# Redesigning a minibinder for ribonuclease VapC

The target is the bacterial ribonuclease VapC.

Target sequence: MILLDTSVWINLFKRNTHFMLKEENLPVVVTCPIVIQEVLQGIKDDHTHSKIRTSMTSFPCLDVNIPLERFIQAAALYRLARKKGLTIRSSSDCLIAAIAIHHAVPVMHIDRDFDILSKISALEILKKF

Starting binder sequence: DEEEFNKLSFEEKVEYFKKAAKKFYEVLRSGSSEALSKYISKNKDDYEFFKRHLSDLFELLKKLLAEFYNDDDDDDDARLRLRRRRRRRR

This is the structural model for those sequences.
Amino acid sequence: MILLDTSVWINLFKRNTHFMLKEENLPVVVTCPIVIQEVLQGIKDDHTHSKIRTSMTSFPCLDVNIPLERFIQAAALYRLARKKGLTIRSSSDCLIAAIAIHHAVPVMHIDRDFDILSKISALEILKKF
Amino acid sequence: DEEEFNKLSFEEKVEYFKKAAKKFYEVLRSGSSEALSKYISKNKDDYEFFKRHLSDLFELLKKLLAEFYNDDDDDDDARLRLRRRRRRRR
Repeated sequence: MILLDTSVWINLFKRNTHFMLKEENLPVVVTCPIVIQEVLQGIKDDHTHSKIRTSMTSFPCLDVNIPLERFIQAAALYRLARKKGLTIRSSSDCLIAAIAIHHAVPVMHIDRDFDILSKISALEILKKF
Repeated sequence: DEEEFNKLSFEEKVEYFKKAAKKFYEVLRSGSSEALSKYISKNKDDYEFFKRHLSDLFELLKKLLAEFYNDDDDDDDARLRLRRRRRRRR
């Protein structure tokens, strides 16, 4: 399984996408509630929003009900980065990372926060397929 | 039956996909690569059907999101707003 961060979803849909997502890799793609929220919150057209919501929720979702322990683990990741003099730009990246670590699933991303998080934790990352 | 599938509404196609994919995702969530390999080898026709319709669903998602997010504005502020992790306005 591979957790696609929001940055990857957005890049995949650009004209000059950085990623080559092969048909053979689609079955192992997963989401989480934070990624779904971040994609959906940017869509203003109700009709488009409804179709994208239905499509994205058809993918497997890690921690569809996020337990408190994930938030505590996310806070610990943020604190650890600060103690090492590293700046995490987004606290939600810590939550995505905590979910990925708990499920032993790599995160595919184009965001430096995940690079930092992988250096200080068990987080596995992928830059491409 | 591909002709019959193509007559379905978008929502009906998604529900059909979810039914076809249910067992595959249950095996995938187990985390066992051995169990996944066994499932695929025993269910090749179902797996190929699943892959084809997942590819169709992903292409539809690409089209919908490309219309909404495919902006020629390449500055860093636009990328940050697209993520919208902490705030909706900038």

All structures and binding effects described here are computed predictions, not laboratory measurements.

## Candidate 1: R29L and L54M

Problem: What happens when binder helix 2 trades an arginine for leucine (R29L) and helix 4 a leucine for methionine (L54M)?

Solution: Predicted binding stays about the same. Neither version can be placed reliably on the target, so there are no contacts to compare. The starting design remains the parent sequence, the one new substitutions are made in.

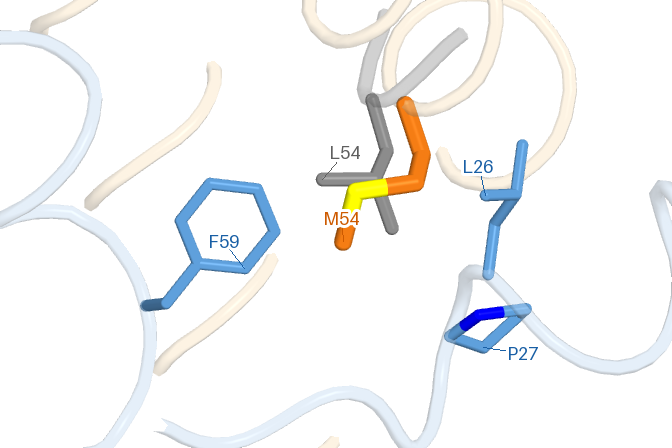
L54M with target L26, P27 and F59; close-ups show the old side chain in gray, the new in orange and target residues in blue. Dashes in these pictures mark polar contacts in a single prediction; only those that persist from model to model count as bonds in the text.

## Candidate 2: K18V and R79I

Problem: What if binder substitutions K18V in helix 2 and R79I in helix 5 replace positive charges with branched hydrophobic groups?

Solution: The pair is expected to hurt and is dropped. With the binding position still uncertain, contacts cannot explain why.

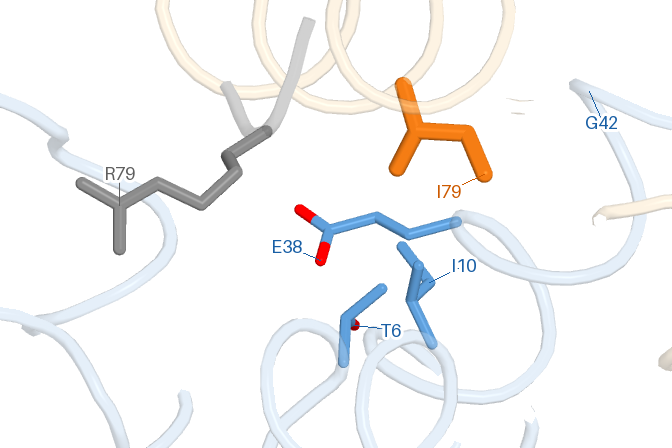
R79I with target T6, I10, E38 and G42, the old binder overlaid on the new pose.

## Candidate 3: Y47I and K51N

Problem: How does binder helix 4 respond to losing a ring through Y47I and a charge through K51N?

Solution: This candidate is predicted to bind more weakly, again without a dependable interface to interpret. The parent sequence stays.

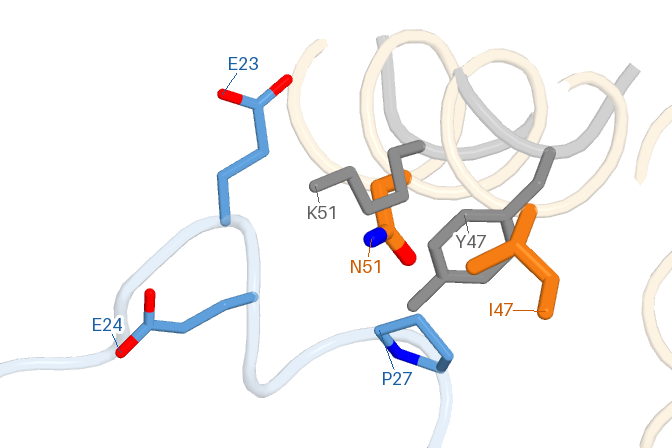
K51N and Y47I with target E23, E24 and P27.

## Candidate 4: N70G

Problem: What does N70G do by removing a side chain from a binder loop?

Solution: It is predicted to strengthen binding, and the binder now takes a well-defined position on the target. G70 only grazes target F13, so direct contact explains little. Glycine allows unusual backbone angles and may ease the turn between helices 4 and 5. N70G is carried forward.

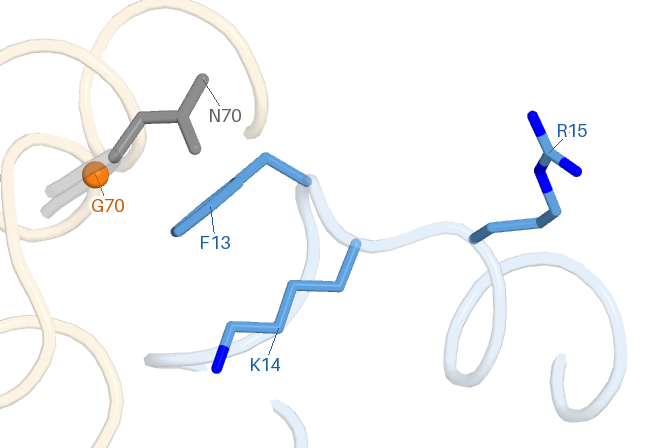
N70G with target F13, K14 and R15.

## Candidate 5: Y25F and L64F

Problem: What comes of putting phenylalanine in binder helix 2 (Y25F) and helix 4 (L64F)?

Solution: The candidate is predicted to bind worse and is set aside. In the parent sequence, Y25 rests against target P60, and L64 against target T48, K51 and I52. The binder's placement now becomes uncertain, and either substitution could be responsible.

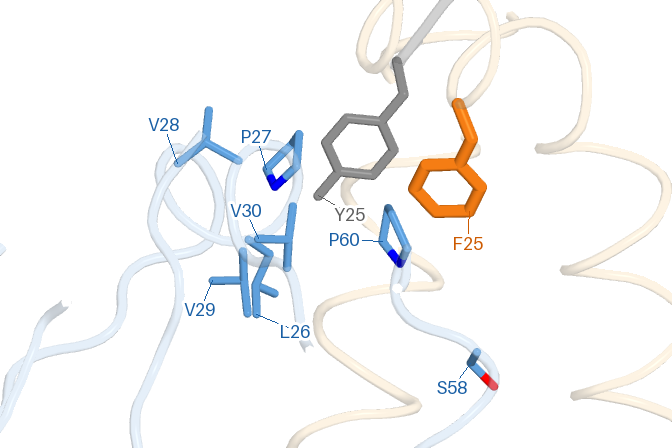
Y25F with target L26, P27, V28, V29, V30, S58 and P60.

## Candidate 6: L64F

Problem: What does the binder's L64F do alone?

Solution: It is predicted to weaken binding, and the binder loses its clear placement. Leucine fits against target T48, K51 and I52, where a larger, rigid ring may be hard to accommodate. L64 stays.

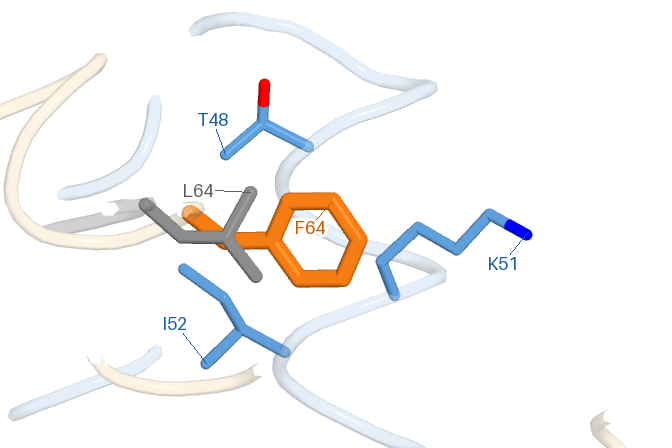
L64F with target T48, K51 and I52.

## Candidate 7: L64F and F68L

Problem: What if L64F and F68L swap a leucine and a phenylalanine one turn apart in binder helix 4?

Solution: The swap is expected to hurt and is not kept. The parent's F68 lies against target G42, I43 and K44, whereas the candidate has no reliable interface. Trimming this neighbor apparently does not make up for a ring at position 64.

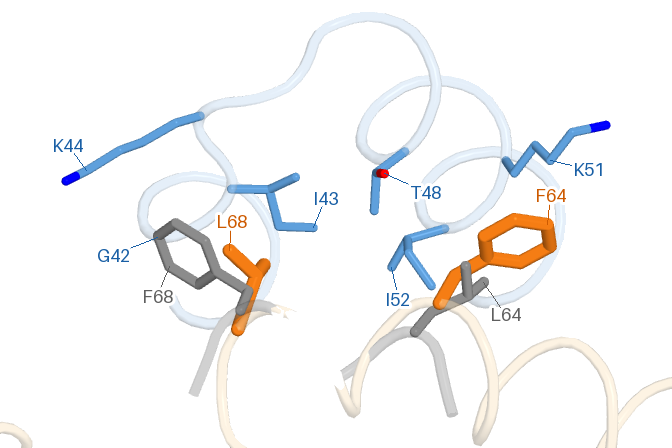
L64F and F68L with target G42, I43, K44, T48, K51 and I52.

## Candidate 8: Y25F

Problem: How does the binder fare with Y25F alone, which removes just a hydroxyl group?

Solution: It is predicted to bind more weakly, with its position in doubt, so Y25 stays. The tyrosine touches target P60 but shows no hydrogen bond to the target. Its hydroxyl may suit a partly exposed site or support the binder's fold; the contacts do not say.

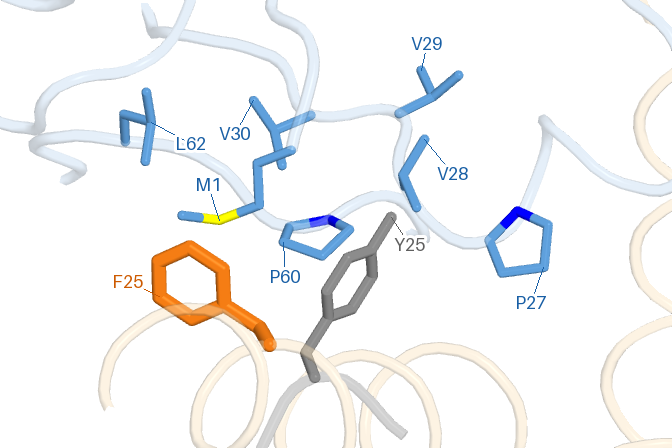
Y25F with target M1, P27, V28, V29, V30, P60 and L62.

## Candidate 9: L57P and Y69F

Problem: What follows from L57P and Y69F, both in binder helix 4?

Solution: The pair is predicted to weaken binding greatly and is discarded. In the parent sequence, L57 meets target F59, while Y69 contacts target I10 and F13 and hydrogen-bonds to the backbone of target V39. No trustworthy arrangement remains afterward. Proline probably disrupts the helix, and phenylalanine cannot make that hydrogen bond, but the effects are not separated.

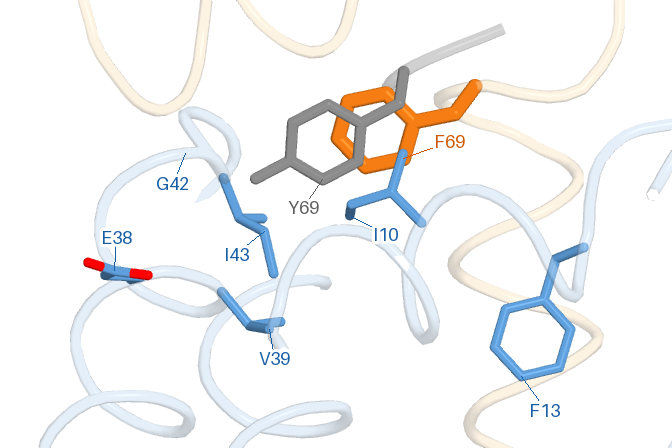
Y69F with target I10, F13, E38, V39, G42 and I43.

## Candidate 10: A21H, L64F and R86K

Problem: What if the binder combines L64F with A21H in helix 2 and R86K in a loop?

Solution: It is predicted to bind far worse, with no settled placement, and the parent sequence stands. Beforehand, A21 has no consistent target contact and R86 just brushes target R89. L64F, beside target T48, K51 and I52, is a likely contributor, although its predicted cost alone is smaller.

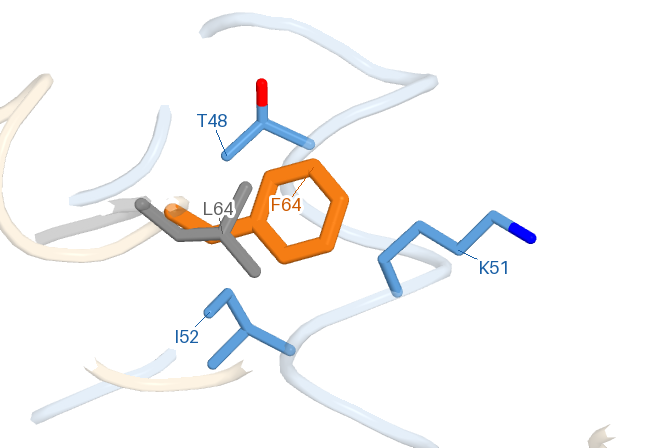
L64F with target T48, K51 and I52.

## Candidate 11: Y47F and L54Y

Problem: How do Y47F, removing a hydroxyl, and L54Y, adding a ring, affect binder helix 4?

Solution: They are expected to hurt badly and are left behind. The parent's Y47 lightly touches target P27, while L54 nestles among target L26, P27 and F59. Tyrosine may crowd that hydrophobic patch, but the new placement is unreliable and Y47F could also contribute.

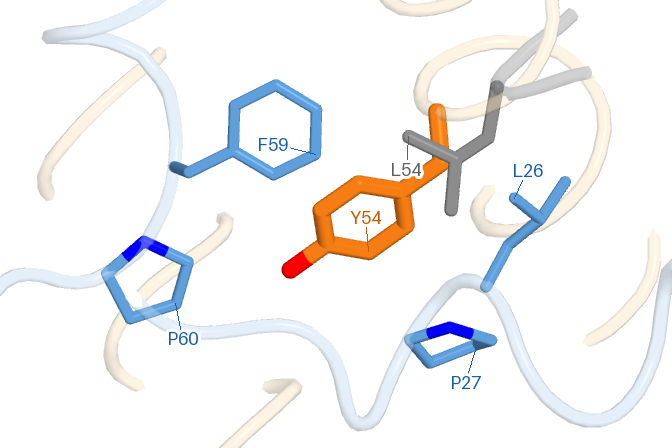
L54Y with target L26, P27, F59 and P60.

## Candidate 12: A21H, F68D and L82Y

Problem: What results from A21H, F68D and L82Y, in binder helices 2, 4 and 5 respectively?

Solution: The candidate is predicted to bind more tightly and becomes the parent sequence. H21 reaches target F59 and P60, where alanine made no lasting contact. F68 lay against target G42, I43 and K44; D68 still touches the latter two and hydrogen-bonds to the backbone of target K44 and D45. Aspartate plausibly suits this loop because its carboxylate can accept bonds from backbone NH groups.

Where L82 only skimmed target E38, the larger Y82 settles against target T6, I10 and E38, and its backbone hydrogen-bonds to target Q41.

Elsewhere, binder K51 meets target E24, binder Y69 hydrogen-bonds to the backbone of target G42, and binder D75 forms a salt bridge with target K14. Binder L61 and R79 lose contact with target F59 and I10, respectively. No single substitution can claim the gain.

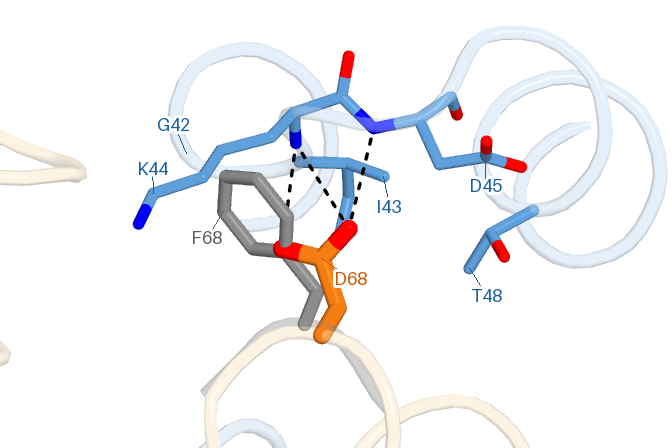
F68D with target G42, I43, K44, D45 and T48.

## Candidate 13: F24V and A66S

Problem: What if F24V shrinks a side chain in binder helix 2 while A66S adds a hydroxyl in helix 4?

Solution: Together they are expected to help, and both are kept. F24 pressed against target P27, while V24 only grazes target P27 and V28. S66 retains alanine's contact with target F13.

Binder H21 now reaches target P27, perhaps using the vacated space, and binder L65 reaches target I43. However, binder Y25, L57 and F58 lose target V30, F59 and V29, respectively, so the contacts give no clear explanation.

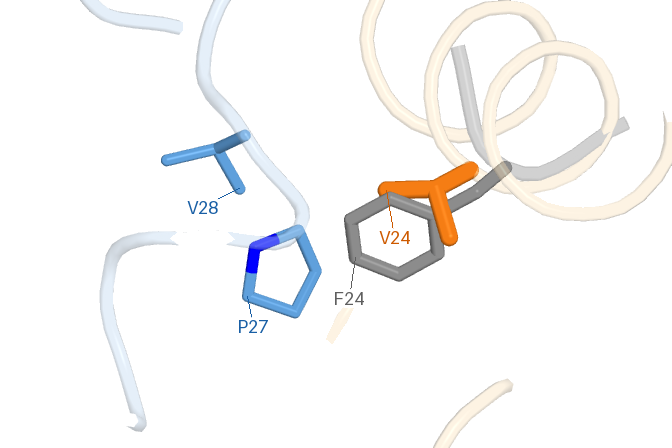
F24V with target P27 and V28.

## Candidate 14: R52L

Problem: What is the effect of R52L, a change from charged to hydrophobic in binder helix 4?

Solution: It is predicted to weaken binding, so R52 stays. Arginine scarcely touches target E23, whereas L52 hydrogen-bonds to it through the binder backbone. Binder Y25 and L61 gain target L62 and F59, respectively, while binder S55 loses target E23. These contacts do not readily explain the result, though a positive charge may be useful near the acidic target E23 and E24.

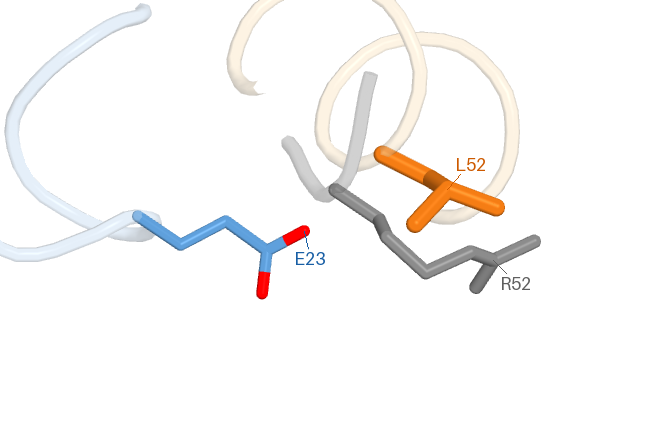
R52L with target E23.

## Candidate 15: V14A and D76N

Problem: What happens when V14A shortens a side chain in binder helix 2 and D76N removes a charge in helix 5?

Solution: The result is predicted to bind better and becomes the parent sequence. V14 sat against target T54, while A14 only brushes target T54 and S58. Neither D76 nor N76 holds a steady target contact. Binder Y25 regains target V30 and binder L57 meets target S55, so the helices may settle differently, but which substitution matters is unresolved.

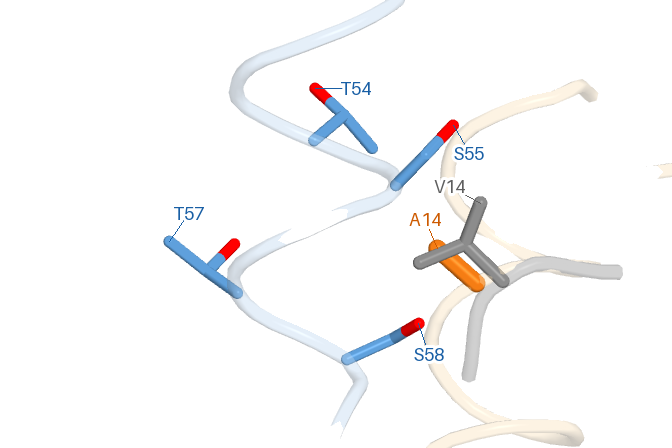
V14A with target T54, S55, T57 and S58.

## Candidate 16: L65A

Problem: What does cutting leucine back to alanine, L65A, do in binder helix 4?

Solution: Predicted binding is essentially unchanged, and the parent sequence keeps L65. Leucine touches target F13 and I52, alanine only F13. Binder K62 and S66 gain target R15, and the backbone of binder L64 hydrogen-bonds to target T48. Meanwhile, binder R29 loses target M1 and its bond to the target H103 backbone, and binder D68 loses its bond to target D45. Gains and losses may cancel.

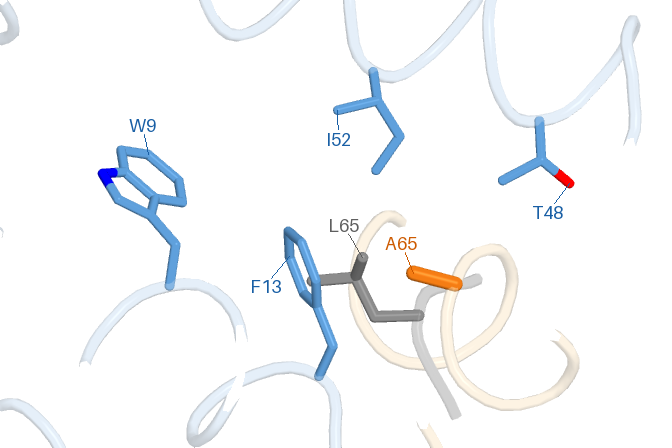
L65A with target W9, F13, T48 and I52.

## Candidate 17: V27A and Y69F

Problem: How does the binder respond to V27A in helix 2 with Y69F in helix 4?

Solution: It is predicted to bind worse, and neither substitution is kept. Position 27 has no persistent target contact either way. Y69 contacts target I10, F13 and G42 and hydrogen-bonds to the G42 backbone, while F69 keeps only F13. The binder shifts, its Y25 losing target V30 and its R29 losing target M1 and H103. The missing hydroxyl is a plausible cause, though V27A could disturb the binder's own packing.

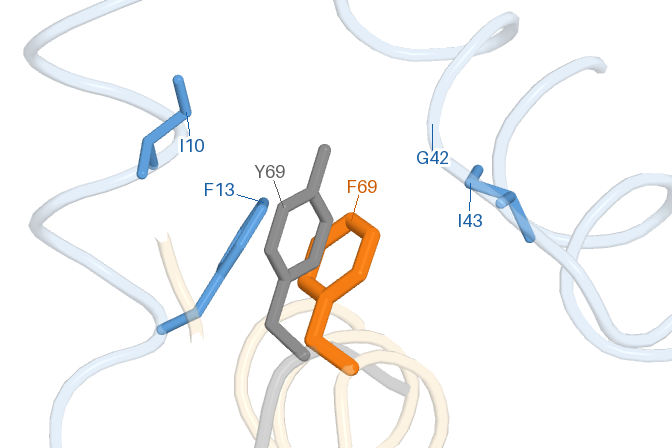
Y69F with target I10, F13, G42 and I43.

## The final design

Candidate 15 is the best overall and is predicted to bind far more tightly than the start, with a confidently modelled interface. It carries V14A, A21H, F24V, A66S, F68D, N70G, D76N and L82Y.

Final binder sequence: DEEEFNKLSFEEKAEYFKKAHKKVYEVLRSGSSEALSKYISKNKDDYEFFKRHLSDLFELLKKLLSEDYGDDDDDNDARLRYRRRRRRRR

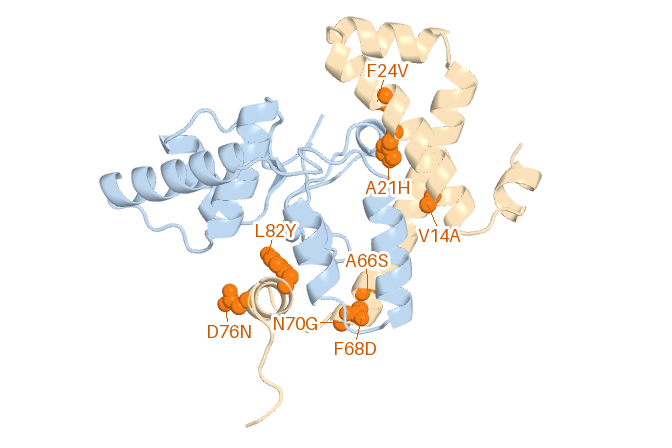
The whole final complex, with the target pale blue, the binder pale orange and side chains that differ from the start as orange spheres.

## What VapC wants from a binder

The predictions favor a hydrophobic face on binder helix 4. Its L54 and F58 cover target L26 and F59, while its L57, L61, L64 and L65 line the target helix bearing K51, I52 and S55. From binder helix 2, the rings of H21 and Y25 meet the surface around target P60, with tyrosine preferred to phenylalanine at 25.

At the target loop around G42 to D45, the favored design offers hydrogen-bonding partners for the backbone: aspartate at binder position 68 and tyrosine at 69, followed by glycine at 70, the only substitution predicted to help on its own. Binder Y82 adds a ring against target T6, I10 and E38. Positive side chains meet acidic ones, pairing binder K51 with target E24, binder R79 with target D111, and binder R83 with target E38 and D93, though none is tested alone.

The predictions argue against phenylalanine at binder position 64 and leucine at 52. From combined substitutions only, they also caution against proline at 57, tyrosine at 54 and losing the hydroxyl at 69. More bulk is not always favored: smaller side chains at 14 and 24 both accompany better predicted binding.